# Shaping a minibinder against SH3 domain-binding glutamic acid-rich-like protein

## The starting interface

The starting design is a helical minibinder of 89 residues that sits against the loops and helices of SH3 domain-binding glutamic acid-rich-like protein. Every structure and binding outcome described here comes from computation rather than experiment.

Target sequence: MVIRVFIASSSGFVAIKKKQQDVVRFLEANKIEFEEVDITMSEEQRQWMYKNIPPEKKPAQGNPLPPQIFNGDRYCGDYDTFFESKESNTVFSFLGLKPRLAS

Starting binder: SRPERVMRRLFEVFTPEELIDIFERQLRKAYGDEELIREMLDAFRNAGPNAEEVFIHIFEQYVPVEKFFDVFTEEELERAREIRREALQ

A model of the two together, with the target as the first chain:
């Protein structure tokens, strides 16, 4: 399965841009294969993202904000949960990936 | 679109100052990121004659129109009664 990072490339908001960059740079630095899915260019992808976040993990008010992280179709989390996983050294578990091993 | 139509009607009933206050309540209920909230409010405040379009854009991307009325006061709901009824149909 491939990690997918949903982003909005035309966001005018610095707060969102910084979070998107932090996720992408982390995946690149750790050589984790991923795809960027740009919801600015596709309403279909935006609606897929909204539909595929588990209801209990969606904001009660407001739309889910990019970045949103999936492993294939499985929701991993938003920026806050990603950040927490880095701080607690559980990021591979957060992404649904095995710890590094010779494969 | 329905969100665009609703938002345009709200500019007919409320002053920009009133809408900014309502919008801030919604953003703070929807999101906890103070920097993001400030950026969104600044975009609205700094839009000048384009304020309506900025407001519509933010609501189409970030705030479901059906949730916007959750932060209205009773007086605000009464003023927007027809608009809210049409938005929820």
């Amino acid at each position: 399965m491939v990690i997918r990072v949903f982003i909005a490339s035309s966001s005018g908001f610095v707060a969102i841009k910084k979070k998107q960059q932090d996720v992408v740079r982390f995946l690149e630095a750790n050589k984790i294969e991923f795809e960027e899915v740009d919801i600015t260019m596709s309403e279909e992808q935006r609606q897929w993202m909204y539909k595929n976040i588990p209801p209990e993990k969606k904001p009660a008010q407001g739309n889910p904000l990019p970045p949103q992280i999936f492993n294939g179709d499985r929701y991993c989390g938003d920026y806050d949960t990603f950040f927490e996983s880095k701080e607690s050294n559980t990021v591979f578990s957060f992404l649904g990936l095995k710890p590094r091993l010779a494969s | 679109s329905r969100p665009e139509r609703v938002m345009r009607r709200l500019f007919e009933v409320f002053t920009p100052e009133e809408l900014i206050d309502i919008f801030e309540r919604q953003l703070r209920k929807a999101y906890g990121d103070e920097e993001l909230i400030r950026e969104m409010l600044d975009a609205f405040r700094n839009a000048g004659p384009n304020a309506e379009e900025v407001f519509i854009h933010i609501f189409e991307q970030y705030v479901p129109v059906e949730k916007f009325f959750d932060v209205f006061t009773e007086e605000e709901l009464e003023r927007a009664r027809e608009i809210r009824r049409e938005a929820l149909q």

Binder L36 and Y62 cover a hydrophobic patch formed by target F13, I16 and L65, while binder M40 and I58 also lean on F13. Nearby, binder E39 hydrogen-bonds to the backbone of target V14 and A15, and binder D33 forms a salt bridge with target K19. The target loop from Q61 to N63 is held by binder residues including A30, Y31 and P64. The binder has its own Q61, which hydrogen-bonds to target R46.

Each mutant is built on the best design so far, called the reference, and is compared with it.

## Helix 4 and the adjoining loop

For the F11L+Q26F+Q61F mutant, the predicted strength of binding grows greatly. Binder F61 trades the glutamine's hydrogen bond for packing against target T40 and R46, and keeps its backbone bond to target N63. Binder E60 now forms a salt bridge with that arginine, although binder Y62 loses a backbone bond to target N63.

An aromatic ring can lie along an arginine while leaving its charge available to a carboxylate, which may explain the gain. Binder residue 11 has no lasting target contact and residue 26 only grazes the target, but their contributions cannot be separated out. All three replacements enter the reference.

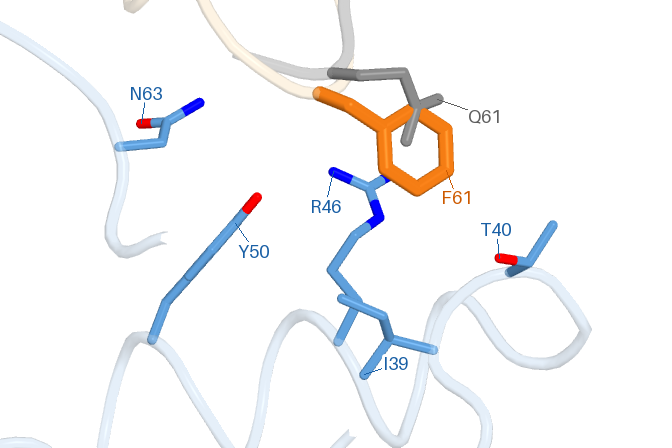
Binder Q61F beside target T40, R46 and N63, with the old side chain in gray, the new one in orange and target residues in blue. Here and below, any dashes link polar atoms that lie close in one sampled model; the discussion ignores those that don't recur across predictions.

The predicted effect of I58V+V63I on binding, judged against the reference, is a large reduction. Binder residue 58 still meets target F13, and residue 63 still only brushes target N63. The contacts do not explain the loss, and neither replacement is kept.

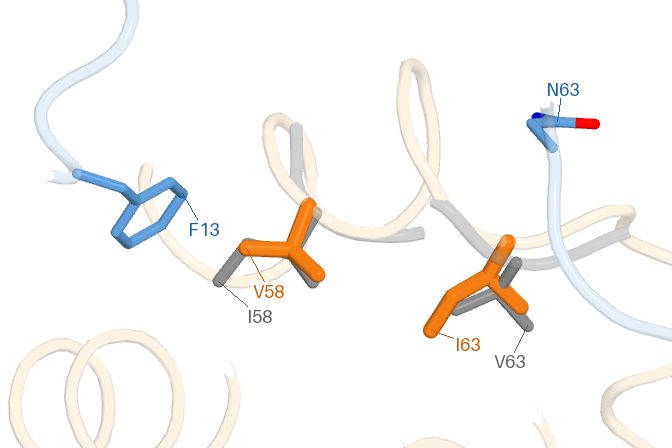
Binder I58V+V63I with target F13 and N63.

E35M+P64L versus the reference: much weaker predicted binding. Methionine retains contact with target A15 but cannot form the salt bridge that binder E35 makes with target K18 in the reference. Binder L64 loses the proline's contact with target N63, and the backbone bonds to that asparagine rearrange. Both the missing charge and a less constrained loop could contribute.

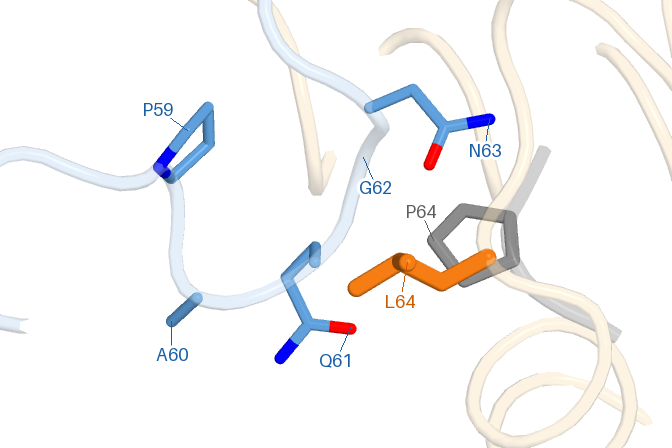
Binder P64L beside target residues P59 through N63.

## Around target F13 and the Q61 loop

For the I20V+M40W mutant, the computed strength of binding grows. Binder M40 rests on target F13 alone, whereas the broad indole of W40 also reaches target L65. Binder F61 gains a backbone hydrogen bond to target Y50. Fuller coverage of the hydrophobic patch is a likely cause, though I20V, which makes no lasting target contact, may act indirectly. Both replacements are carried forward.

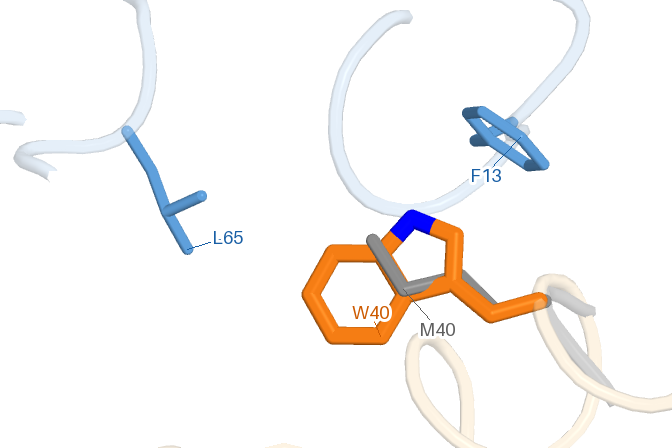
Binder M40W with target F13 and L65.

The effect of W40F+I58F on modelled binding, judged against this new reference, is a steep reduction. No reliable placement emerges for the mutant, so its contacts are unknown. Both original side chains touch target F13, and shrinking one while enlarging the other may spoil their fit around its ring.

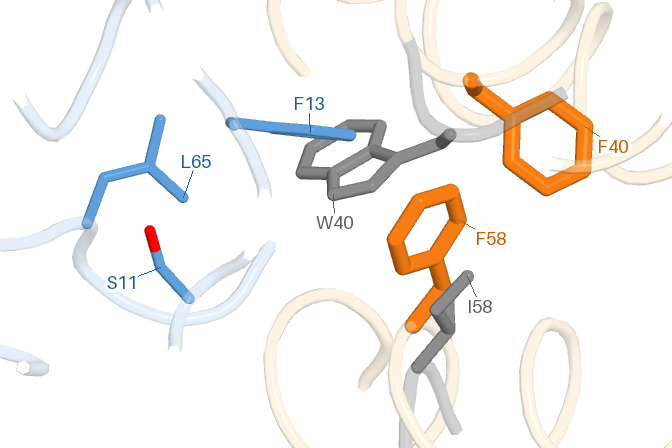
Binder W40F+I58F with target S11, F13 and L65.

Against the reference, F26Q+K67L is predicted to bind far more weakly. The restored binder Q26 hydrogen-bonds to the backbone of target Q61, and binder L67 rests against the same residue. These added contacts do not account for the decline. Binder F26 may matter in a way that its faint contact with the target does not reveal.

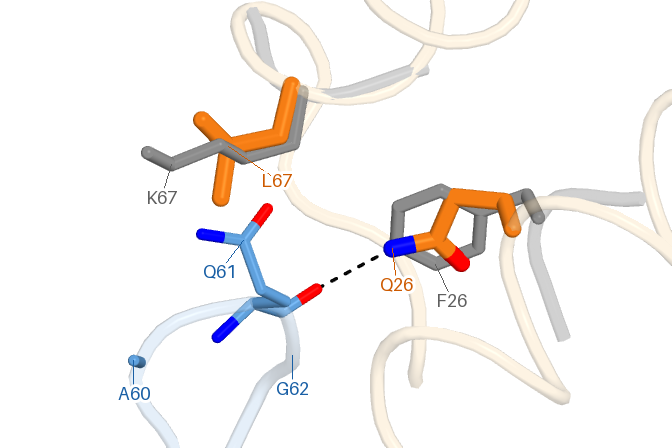
Binder F26Q+K67L near target A60, Q61 and G62.

For the Y31Q+W40A mutant, the expected strength of binding shrinks sharply, and the binder's position becomes uncertain. In the reference, both aromatic residues cover target L65, and binder Y31 also hydrogen-bonds to the backbone of target N63. Glutamine and alanine probably offer too little nonpolar surface to replace them.

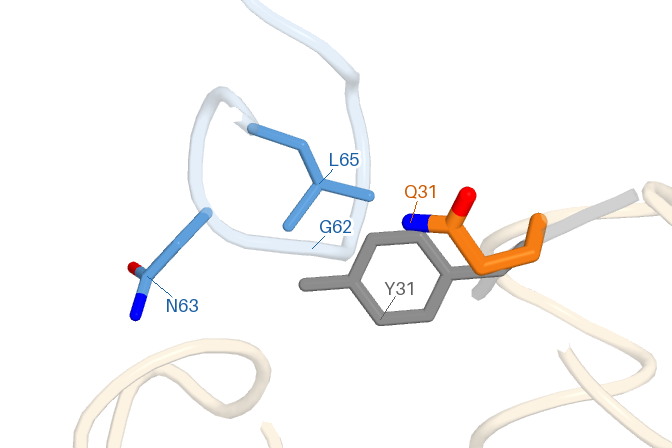
Binder Y31Q with target G62, N63 and L65.

## The aromatic end of helix 4

The computed effect of W40I+F61V+Y62W on binding is a large reduction, with no dependable bound arrangement. Smaller, branched side chains replace the rings facing target F13 and R46, while a bulkier ring replaces the tyrosine on the hydrophobic patch. Extra volume at one position apparently does not make up for its removal at others.

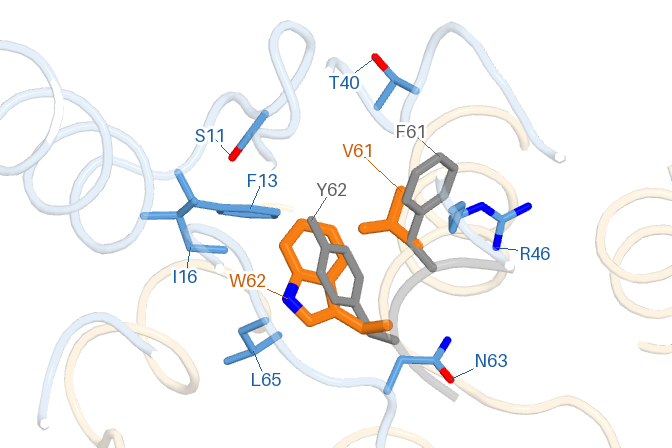
Binder F61V+Y62W among target F13, I16, T40, R46, N63 and L65.

Y62F+P64G versus the reference: much weaker in the prediction. Binder F62 preserves the tyrosine's packing against target F13, I16 and L65. Binder G64, however, gives up most of the proline's contact with target G62 and N63, and binder Y31 also loses target G62. A loosened loop is a plausible cause, though a cost from removing the tyrosine hydroxyl cannot be excluded.

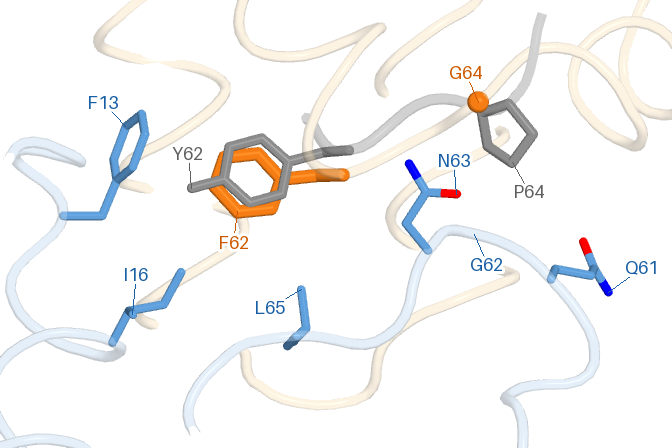
Binder Y62F+P64G with target F13, I16, G62, N63 and L65.

For the W40L+Y62T mutant, predicted binding strength falls steeply. Binder L40 reaches target F13 but not L65, and binder T62 no longer covers the hydrophobic patch. Elsewhere, binder L36 loses target F13, and binder F61 loses target T40 and R46. New backbone bonds to target N63 seem a poor exchange for this packing.

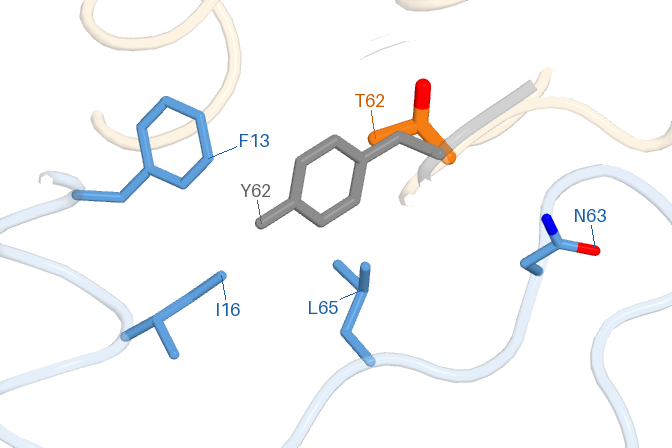
Binder Y62T facing target F13, I16, N63 and L65.

The expected effect of K29L+Y31F+Y62I on binding is a major reduction, and the complex cannot be modelled with confidence. Binder K29 scarcely meets the target in the reference, so the tyrosines are the likelier cause. Binder F31 has no hydroxyl to offer the backbone of target N63, and binder I62 has no ring to spread over the hydrophobic patch.

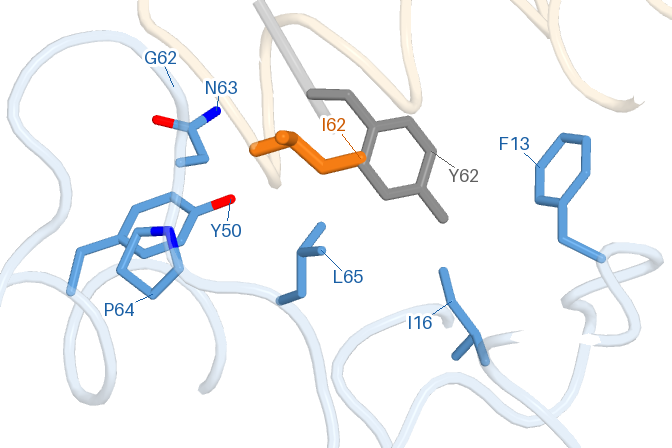
Binder Y62I, with the mutant laid onto the earlier design's pose, near target F13, I16, N63 and L65.

Compared with the reference, A30Y+F61M is computed to bind much more weakly. Binder Y30 touches target Q61, as alanine does. Binder M61 keeps the backbone bonds and the reference's packing against target I39 and R46, but loses target T40. A flexible methionine may fill this site less well than a flat ring, or the tyrosine may be too bulky beside the target loop.

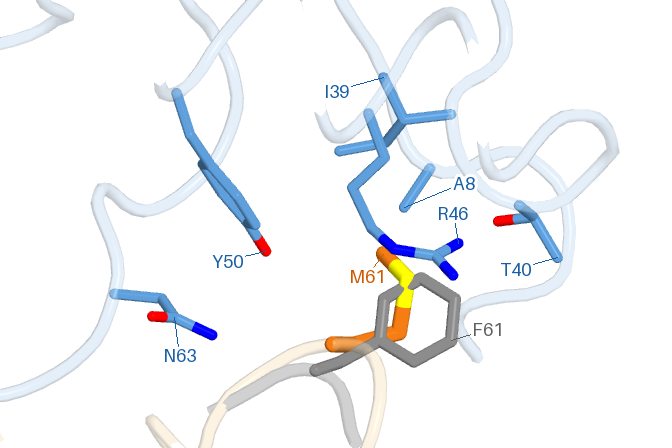
Binder F61M with target I39, T40, R46, Y50 and N63.

## Helix 3 and the rim of the interface

For the D33N+E35G+Y62S mutant, modelled binding strength shrinks greatly, leaving no trustworthy pose. The replacements remove the charges that pair with target K19 and K18, along with the ring that covers target F13, I16 and L65. Glycine may also destabilize helix 3, so several causes are possible.

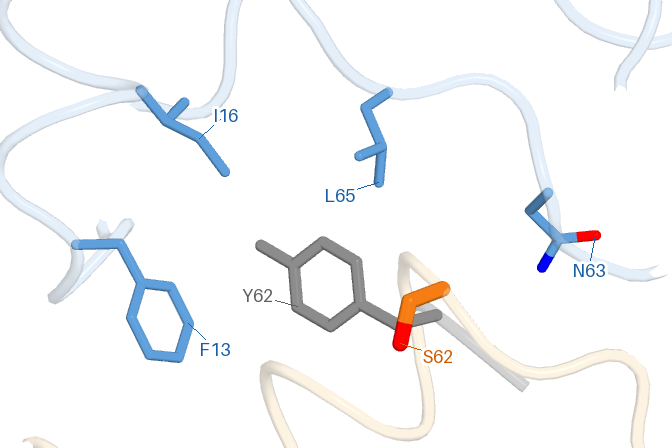
Binder Y62S with target F13, I16, N63 and L65.

The predicted effect of F26L+L36F on binding is a large reduction, and the mutant's placement is unresolved. In the reference, binder L36 fits against target F13, A15 and I16, where a rigid phenyl ring may be too wide. The loss of binder F26 could also contribute.

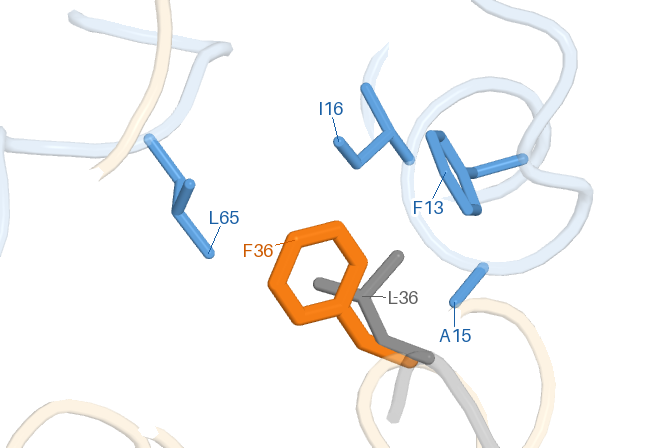
Binder L36F among target F13, A15, I16 and L65.

W40F+K67N versus the reference: far weaker computed binding. Binder N67 gains a hydrogen bond to the backbone of target Q61, but binder F40 touches target F13 without reaching L65. This suggests that the reach of tryptophan matters beyond its aromatic character, although the two replacements are not tested apart.

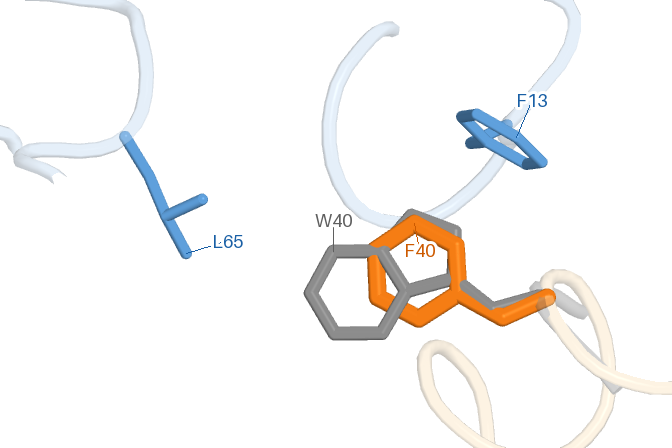
Binder W40F beside target F13 and L65.

For the A30V+P64G mutant, the expected strength of binding drops sharply. Binder V30 keeps contact with target Q61, while binder G64 only skims target N63. Binder Y31 loses target G62, and binder F61 loses its backbone bond to target Y50. The resemblance to the earlier P64G mutant supports the idea that proline holds this edge in shape.

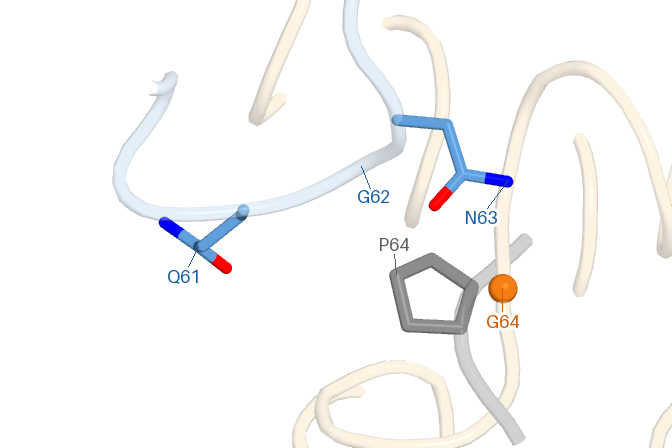
Binder P64G beside target Q61, G62 and N63.

Judged against the reference, the effect of D33Y+Y62T is a large reduction in predicted binding. No convincing pose is found. Binder Y33 cannot form the salt bridge with target K19, and binder T62 is probably too short to cover the hydrophobic patch, as in the earlier threonine mutant.

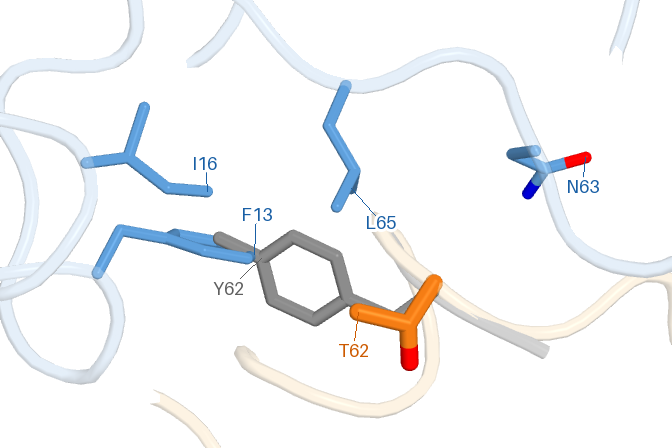
Binder Y62T with target F13, I16, N63 and L65.

Set against the reference, F26L+W40V is expected to bind much more weakly. Binder V40 retains target F13 but loses L65, and binder F61 slips off target T40. Binder L26 makes only a glancing contact with target Q61. Once again, a smaller side chain at binder position 40 appears to leave the patch incompletely covered.

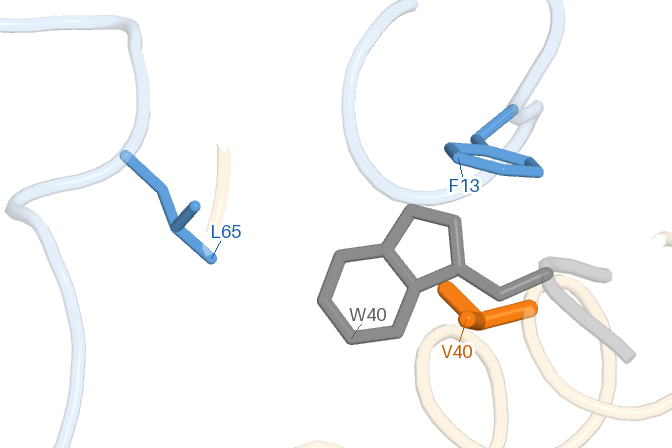
Binder W40V with target F13 and L65.

For the F26N+Y31F mutant, computed binding strength shrinks greatly, and the bound geometry is uncertain. Removing the hydroxyl of binder Y31 presumably costs its bond to the backbone of target N63. Asparagine, a polar residue that is less favorable in helices, may also unsettle binder helix 2.

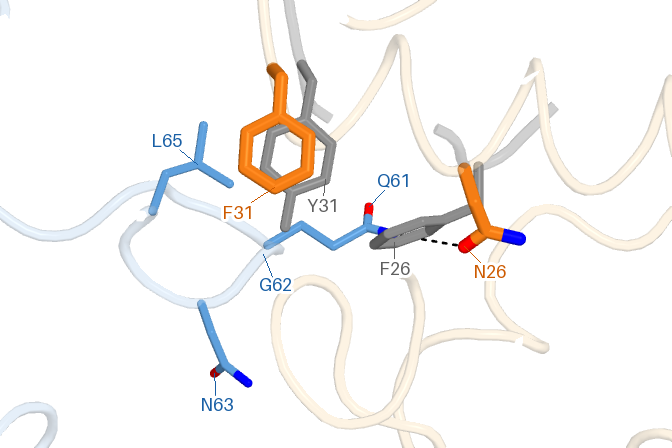
Binder F26N+Y31F near target Q61, G62, N63 and L65.

## What the target asks of a binder

The best design overall carries F11L+I20V+Q26F+M40W+Q61F. Its interface is modelled with confidence, and its predicted binding is far stronger than that of the starting design.

Final binder: SRPERVMRRLLEVFTPEELVDIFERFLRKAYGDEELIREWLDAFRNAGPNAEEVFIHIFEFYVPVEKFFDVFTEEELERAREIRREALQ

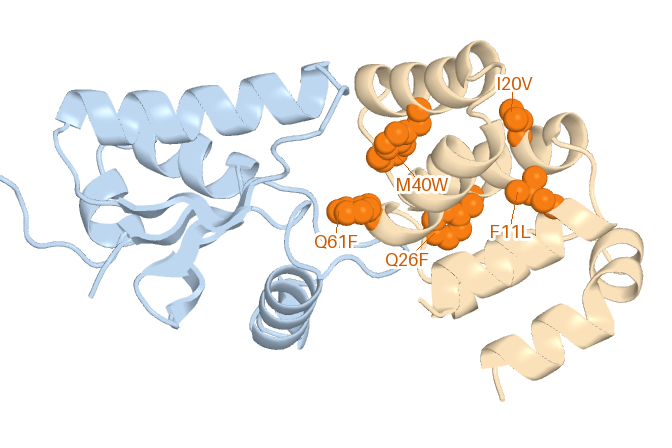
The whole final complex, with the target in pale blue, the binder in pale orange and the side chains that differ from the start as orange spheres.

Because every mutant combines replacements, the preferences of single positions remain inferences. The predictions favor broad coverage of target F13, I16 and L65, with tryptophan at binder position 40 and tyrosine at 62, supported by aliphatic L36 and I58. They also favor a phenyl ring at binder position 61 against target I39, T40 and R46, with binder E60 pairing with the arginine.

At the rim, the favored design keeps acidic binder D33 and E35 opposite target K19 and K18, and binder E39 against the backbone of target V14 and A15. Along the target loop from Q61 to N63, it keeps the binder's small A30, hydrogen-bonding Y31 and rigid P64, with F26 close by.

The predictions argue against shrinking the central aromatic residues, enlarging their aliphatic neighbors, neutralizing the rim or replacing the proline. Extra hydrogen bonds to the target loop appear repeatedly in mutants predicted to bind more weakly, so they seem a poor substitute for well-fitted hydrophobic packing.